# Side-chain changes in a minibinder against streptococcal Spx

The target is Spx, a regulatory protein from Streptococcus, though the sequence used may cover only one domain. Its site spans helices and loops, mixing hydrophobic side chains with charged and polar ones.

Target sequence: MIDLYLSKNNHRNQLLLEFFQNYGIEVSCHSISEMTRDKLIEMMSYSSDCFEFLSPNLLRFKNRDNLRLTDFIEMILKNPELTIRLPLAVSNKRVYPNLNFEEARALLPRDTKQLIYMEQTHYLSS

Starting binder, 90 residues: VRRRLRRILAAAPHRILQLLAALRADEKPASEEEIREVVRRVNERLRRVAGDPEGAVRYIMREAERALRRGVRELIWQIVLPVRRYWKSL

Computed backbone of the complex, before any changes:
């Protein structure tokens, strides 16, 4: 199962959901406004660098001394559509920020990925 | 030498963040003095890291585990920051 935090781009969101549904992947969809303090900290523990799933505008905080966790989290959650790279997927203790279709394909089971490759090759060859 | 140091330190931020996530609730905020003290101690140990990198990691993890037992998420976070900064400077 994939936890998917949706972006404002409804068309892109729908394409991602249809992609996962076409291959039978279970997805739990969330508005980014549902992001909680505890979930954010959980996501930080999955990544070696939490700034990978945060907006580049926040990189100025990466090396700042004395940045308090509470202030940092409040800043992120005050306007999470601007601070978190969306759409964002969480699956199997990994975070996939700004999810594109190449990365969405990587979330599929191995056998499903092989099937997609074979379908694409056959379609193009015909 | 520098490659070995990078390798030994590379896992520390991830391990500290796992301790942070394991803490279910932040029961008490850290005072500015507590933060300054823990950052100071970690930075002092990091200044000597080349002479004993494995010892530095053990010390830093012990500090993070102490903060975990005290239930203070902020102290765990404040420990990870100087470690990450030092590792990136290598």
């Amino acid at each position: 199962m994939i936890d998917l935090y949706l972006s404002k781009n409804n068309h892109r969101n729908q394409l991602l959901l249809e992609f996962f549904q076409n291959y039978g992947i279970e997805v739990s969809c969330h508005s980014i406004s549902e992001m909680t303090r505890d979930k954010l900290i959980e996501m930080m523990s999955y990544s070696s660098d939490c700034f990978e799933f945060l907006s580049p505008n926040l990189l100025r905080f990466k090396n700042r001394d004395n940045l308090r966790l509470t202030d940092f989290i409040e800043m992120i959650l005050k306007n999470p559509e601007l601070t978190i790279r969306l759409p964002l997927a969480v699956s199997n203790k990994r975070v996939y920020p700004n999810l594109n279709f190449e990365e969405a394909r990587a979330l599929l089971p191995r056998d499903t990925k092989q099937l997609i490759y074979m379908e694409q090759t056959h379609y193009l060859s015909s | 030498v520098r490659r070995r140091l990078r390798r030994i330190l590379a896992a520390a931020p991830h391990r500290i963040l796992q301790l942070l996530a394991a803490l279910r609730a932040d029961e008490k905020p850290a005072s500015e003095e507590e933060i300054r003290e823990v950052v100071r101690r970690v930075n002092e140990r990091l200044r000597r890291v080349a002479g004993d990198p494995e010892g530095a990691v053990r010390y830093i993890m012990r500090e993070a585990e102490r903060a975990l037992r005290r239930g203070v998420r902020e102290l765990i976070w404040q420990i990870v920051l100087p470690v990450r900064r030092y590792w990136k400077s290598l």

Every structure and outcome here is computed, and none has been tested experimentally. Each candidate is built from the current lead, initially the starting binder, and compared with it.

## Glutamate 74 to leucine, glutamine 78 to isoleucine

In binder helix 4, Glu74 rests against target Arg68 and Leu69 and hydrogen-bonds to the Leu69 and Thr70 backbone, while Gln78 bonds to the target's Leu67 backbone. The candidate comes out behind in the prediction, with no reliable pose. Neither new side chain can hydrogen-bond, a plausible cause, though their effects cannot be separated.

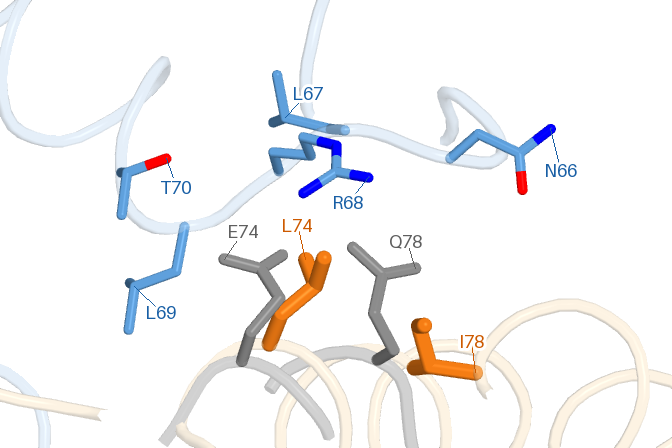
Glutamate 74 to leucine and glutamine 78 to isoleucine, overlaid on the earlier pose near target Leu67 to Thr70, with old side chains gray, new ones orange and target residues blue. Each close-up shows one of several predicted models, with close polar atoms joined by dashes; only those that persist from model to model count as bonds in the text.

## Leucine 20 to alanine

Leu20, in binder helix 1, lies against target Ile41 and Leu69. Alanine is disfavored by the calculation. The binder's placement becomes uncertain, probably because a methyl group covers too little of this hydrophobic patch.

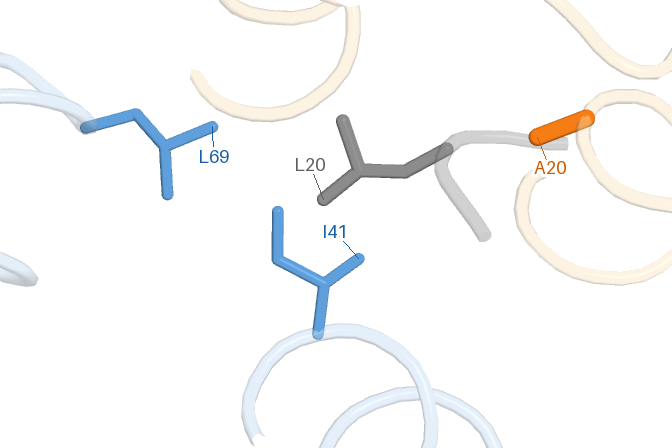
Leucine 20 to alanine, overlaid on the earlier pose beside target Ile41 and Leu69.

## Glutamine 18 to tyrosine, arginine 73 to glutamine

Binder Gln18 (helix 1) grazes target Ser45. Binder Arg73 (helix 4) forms a salt bridge with target Asp38 and contacts Ile41 and Leu69, close to the like-charged Arg37. Computed binding goes down. No dependable pose emerges, and either change could be responsible.

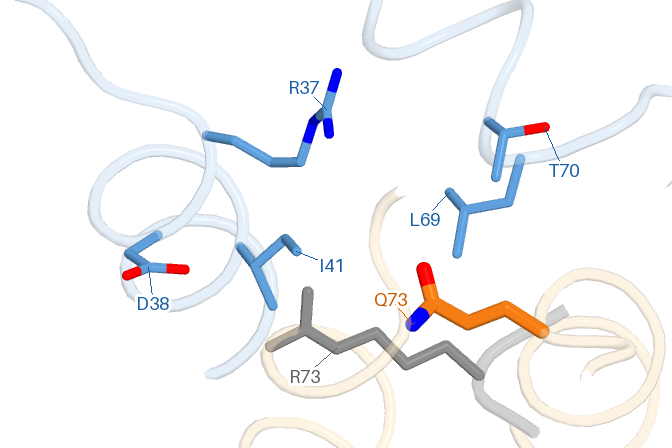
Arginine 73 to glutamine, with target Arg37, Asp38, Ile41 and Leu69.

## Isoleucine 35 to glutamate

Ile35, in binder helix 2, leans on target Arg68. This candidate is inferior by the score and cannot be placed confidently. Although glutamate can pair with arginine, a charge here may disturb hydrophobic packing, possibly within the binder itself.

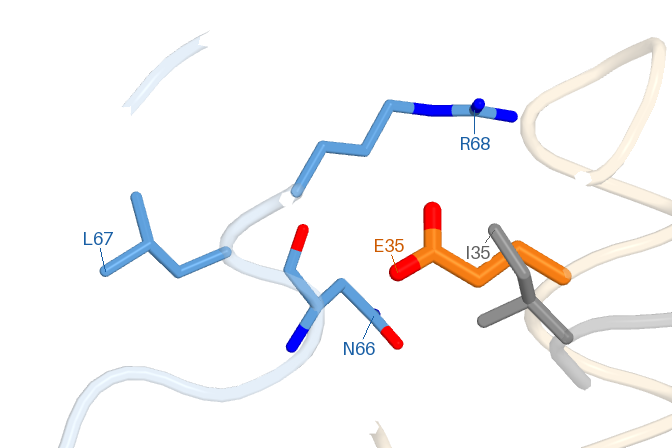
Isoleucine 35 to glutamate, overlaid on the earlier pose near target Asn66, Leu67 and Arg68.

## Glutamate 74 to valine

Binder Glu74, which bonds to the target's Leu69 and Thr70 backbone, now changes alone. The calculation disfavors valine and settles on no clear pose. A short, nonpolar side chain cannot keep those bonds, and valine's branching may also suit the helix poorly.

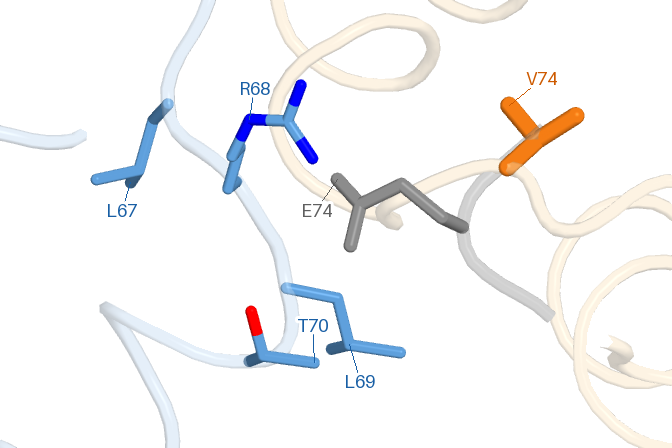
Glutamate 74 to valine, overlaid on the earlier pose near target Leu67 to Thr70.

## Arginine 24 to proline, arginine 84 to tyrosine

Arg24, in a binder loop, only brushes target Asp38, and Arg84, in helix 4, only brushes target Ser48. The pair comes out far ahead in the prediction and becomes the current lead.

Pro24 makes no consistent contact, whereas Tyr84 lies against target Asp49, Cys50 and Phe51 and hydrogen-bonds to Asp49. Binder His14, Leu17 and Trp77 also gain contacts, while Arg73 and Glu74 lose some. The ring plausibly anchors this target loop, but proline may help by stiffening the binder, so neither earns sole credit.

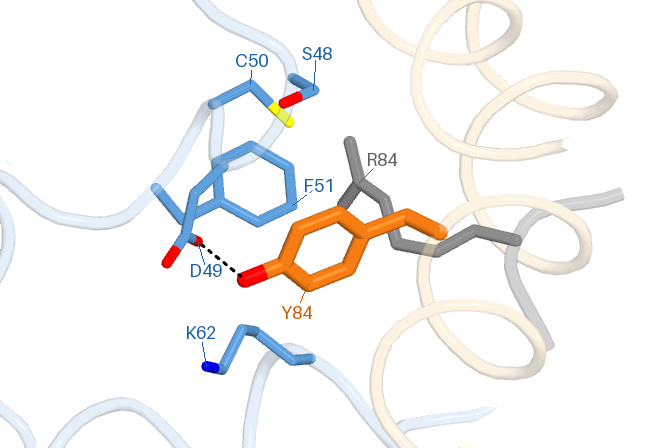
Arginine 84 to tyrosine, with target Ser48 to Phe51 and Lys62.

## Proline 13 to alanine, leucine 23 to valine

Binder Pro13 (helix 1) skims target Ser48, and loop residue Leu23 has no regular partner. Computed binding goes up, so both changes are carried forward.

Contacts at these positions stay much the same. Elsewhere, binder Arg73 regains target Ile41 and Trp77 reaches target Cys50, while binder Leu17 and Leu20 lose contacts. Removing a proline may steady helix 1, but that change is not isolated.

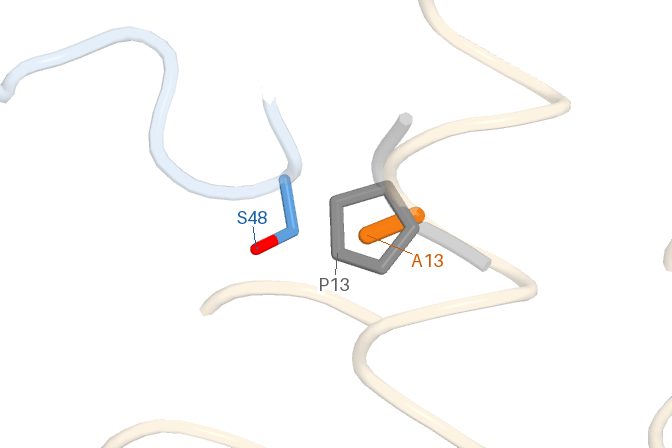
Proline 13 to alanine, beside target Ser48.

## Glutamate 74 to glutamine

In the current lead, Glu74 contacts target Arg68 and bonds to the Leu69 backbone. Glutamine is far inferior by the score, with no trustworthy pose. Since it preserves size and polarity, the carboxylate itself probably matters, accepting a backbone hydrogen bond beside a positive arginine. That also fits the leucine and valine results.

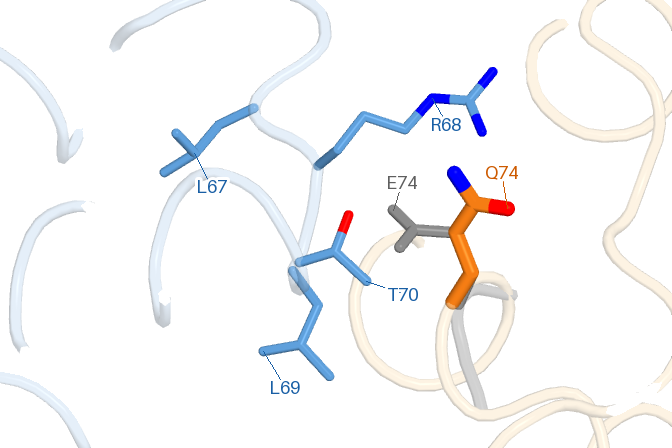
Glutamate 74 to glutamine, overlaid on the earlier pose near target Leu67 to Thr70.

## Alanine 21 to isoleucine

Ala21, in binder helix 1, sits against target Ile41. The candidate falls behind in the prediction. Isoleucine touches both Ile41 and Ser45 on the target, so the contacts do not explain the loss.

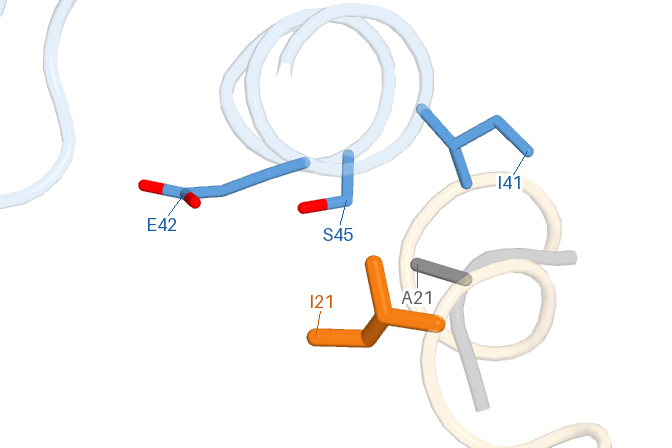
Alanine 21 to isoleucine, with target Ile41, Glu42 and Ser45.

## Serine 31 to glutamine

Binder loop residue Ser31 just reaches target Arg68. Computed binding is essentially unchanged, and the current lead stays. Gln31 finds no lasting partner, suggesting this side chain contributes little.

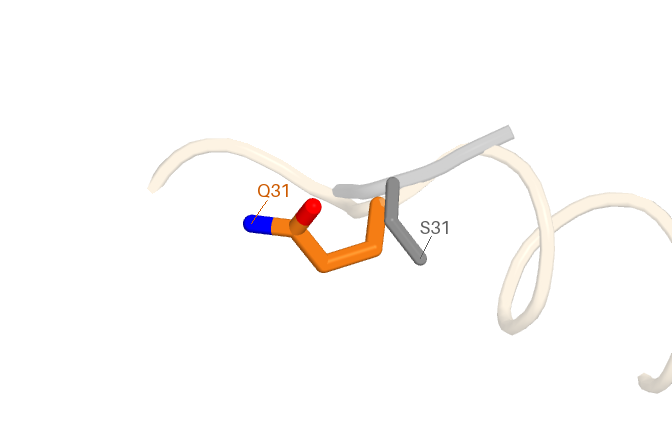
Serine 31 to glutamine, with no target residue near enough to draw.

## Valine 80 to tyrosine

Val80, in binder helix 4, has no stable contact with the target. Tyrosine is favored by the calculation and joins the current lead.

Tyr80 rests on target Cys50 and hydrogen-bonds to the Ser48 and Cys50 backbone. Binder Ala13 and Leu17 gain packing, although Tyr84 loses its bond to target Asp49. The longer side chain apparently spans a gap, bringing a hydroxyl to the loop's backbone.

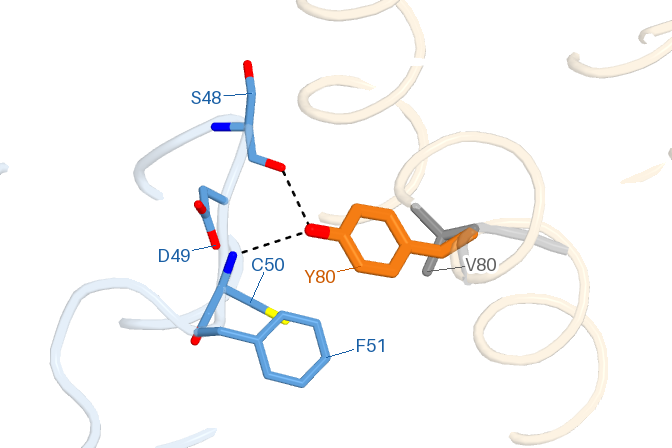
Valine 80 to tyrosine, with target Ser48 to Phe51.

## Alanine 30 to valine

Binder loop residue Ala30 hydrogen-bonds through its backbone to target Arg68. The candidate is level by the score and is not kept. Val30 merely grazes Arg68, while binder Tyr84 regains its bond to target Asp49, so the backbone bond seems dispensable or compensated.

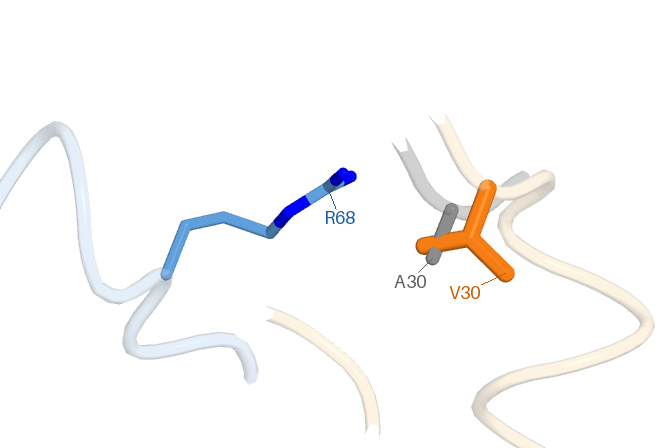
Alanine 30 to valine, beside target Arg68.

## Glutamine 18 to arginine

Binder Gln18 makes only glancing contact with target Ser45. The prediction is about even, so glutamine stays. Arginine touches Ser45 just as lightly, as one might expect at the interface's rim.

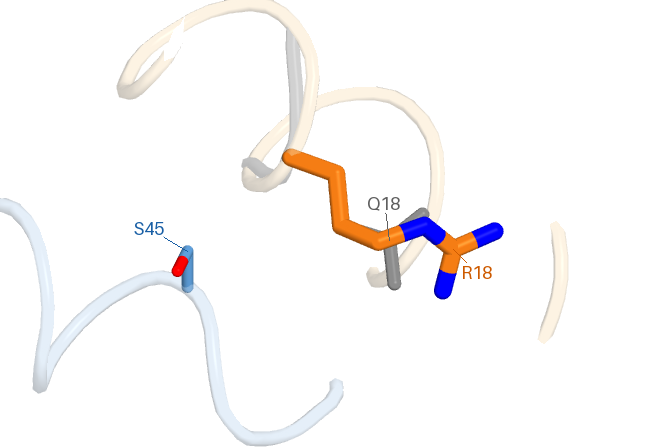
Glutamine 18 to arginine, beside target Ser45.

## Arginine 73 to alanine

Binder Arg73 now lies against target Ile41 and Leu69, still near Arg37. Computed binding holds steady, and the change is not adopted. Ala73 hardly reaches the target, but binder Leu20 picks up Ile41. That contact and reduced charge repulsion may offset the lost packing.

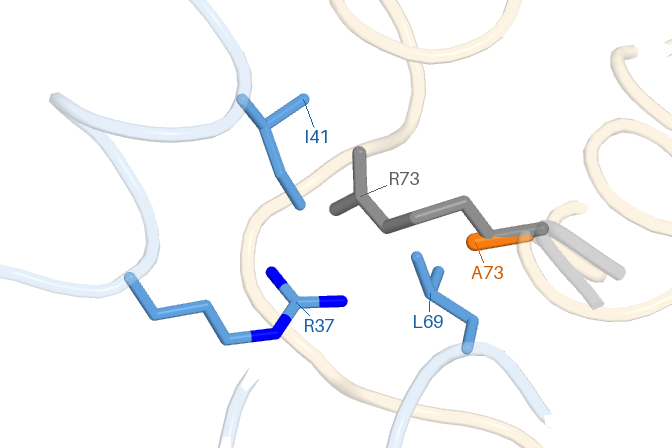
Arginine 73 to alanine, with target Arg37, Ile41 and Leu69.

## Alanine 13 to lysine, alanine 30 to glutamine

Binder Ala13 nestles against target Ser48, and Ala30 has its backbone bond to target Arg68. The calculation strongly disfavors this pair.

Lys13 bonds to the Ser48 backbone, and Gln30 only brushes Arg68. Meanwhile, binder Ala10 and His14 lose their hydrogen bonds to target Ser48 and Tyr46, respectively. Because position 30 tolerates valine, lysine displacing helix 1 is the likelier cause, though unproven.

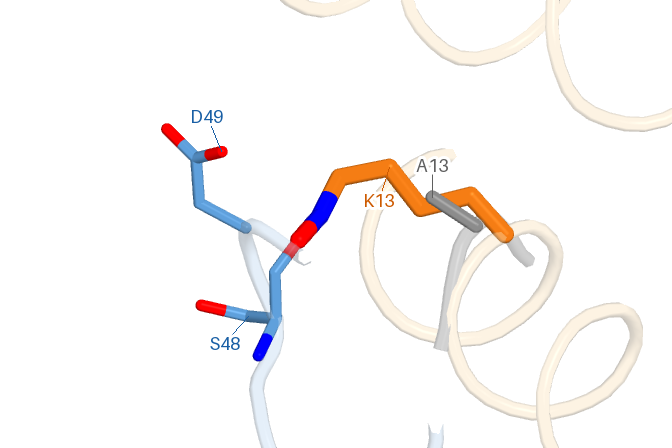
Alanine 13 to lysine, with target Ser48 and Asp49.

## Alanine 21 to asparagine, glutamate 32 to aspartate

Binder Ala21 now lightly touches target Ile41 and Ser45, while Glu32 (helix 2) forms a salt bridge with target Arg68. The candidate roughly ties in the prediction and is set aside. Asp32 keeps the bridge and Asn21 packs more closely, but contacts lost by binder His14, Leu17 and Leu20 may cancel any gain.

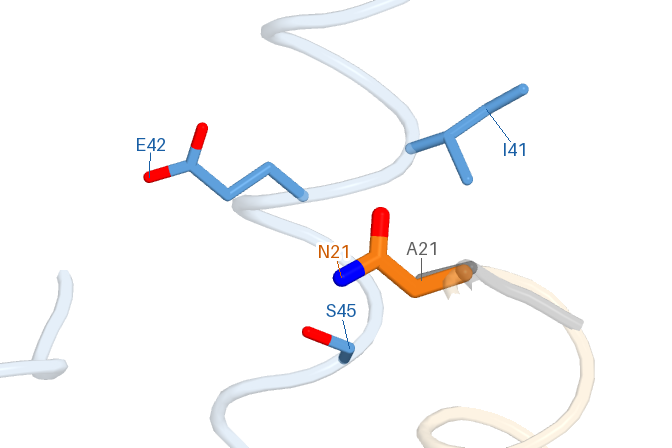
Alanine 21 to asparagine, with target Ile41, Glu42 and Ser45.

## Alanine 30 to tryptophan, arginine 85 to aspartate

Binder Ala30 bonds to target Arg68. Binder Arg85 (helix 4) bonds to the target's Lys62 and Arg64 backbone and touches Asn63. Computed binding stays about the same, and neither change is kept. Trp30 scarcely meets Arg68, while Asp85 forms a salt bridge with Arg64, perhaps replacing the lost bonds.

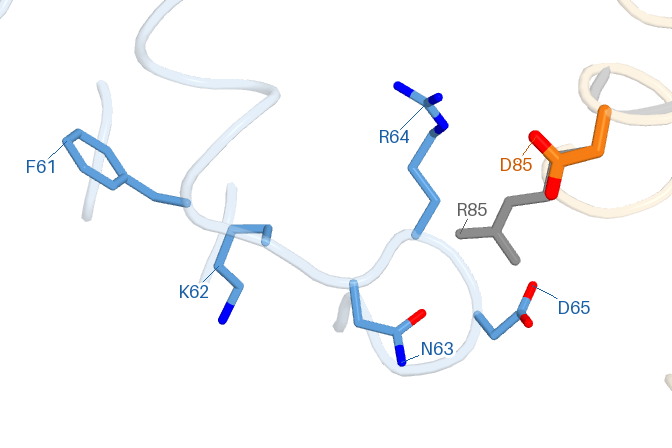
Arginine 85 to aspartate, with target Phe61 to Asp65.

## Tyrosine 84 to aspartate, arginine 85 to phenylalanine

Binder Tyr84 lies against target Asp49, Phe51 and Lys62, hydrogen-bonding to the last, and Arg85 holds the nearby target backbone. This candidate is inferior by the score.

Asp84 pairs with Lys62 but sits near the like-charged Asp49, and Phe85 only skims target Asn63. Binder helix 1 also loses contacts. Lost aromatic packing, repulsion and missing backbone bonds could all contribute.

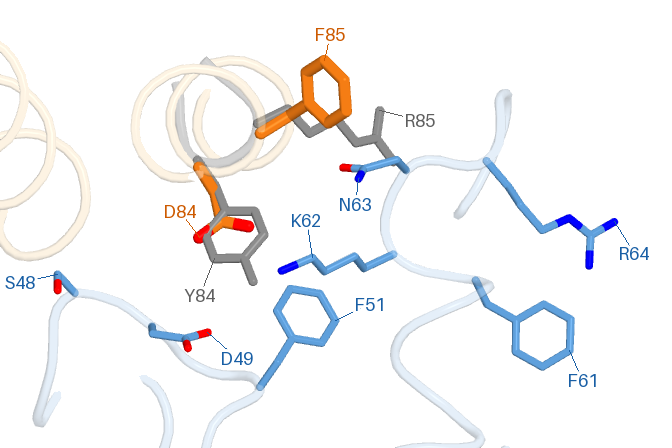
Tyrosine 84 to aspartate and arginine 85 to phenylalanine, with target Asp49, Phe51, Lys62 and Asn63.

## The resulting design and what Spx wants

The best design carries arginine 24 to proline, arginine 84 to tyrosine, proline 13 to alanine, leucine 23 to valine and valine 80 to tyrosine. It is far superior to the start by the score, with a confidently predicted interface.

Final sequence: VRRRLRRILAAAAHRILQLLAAVPADEKPASEEEIREVVRRVNERLRRVAGDPEGAVRYIMREAERALRRGVRELIWQIYLPVYRYWKSL

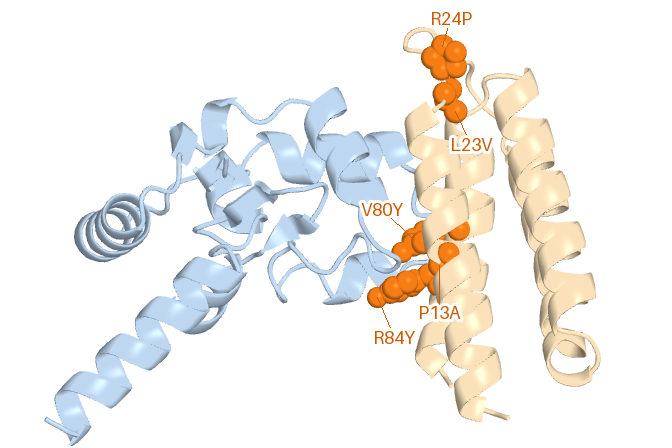
The whole final complex, with the target pale blue, the binder pale orange and side chains that differ from the start as orange spheres.

The predictions favor an interface built on binder helix 4. Trp77, never varied here, sits among target Met44, Phe51, Leu69 and Phe72. Beside it, position 74 calls for glutamate, and Gln78 adds a bond to the target backbone. Tyrosines at 80 and 84 suit the target loop from Ser48 to Phe51, though only Tyr80 is tested alone.

On binder helix 1, the predictions favor leucine at 20 and appear to prefer alanine at 13, with His14 and Leu17 lying against the target around Ser45. Binder positions 18, 30, 31 and 73 each tolerate a single change in the later leads, without gain.

The changes to avoid, by these calculations, are replacing binder Glu74, shrinking Leu20, and putting glutamate at 35 or isoleucine at 21. Lysine at 13 and aspartate at 84 are also suspect, although each is seen only alongside another change.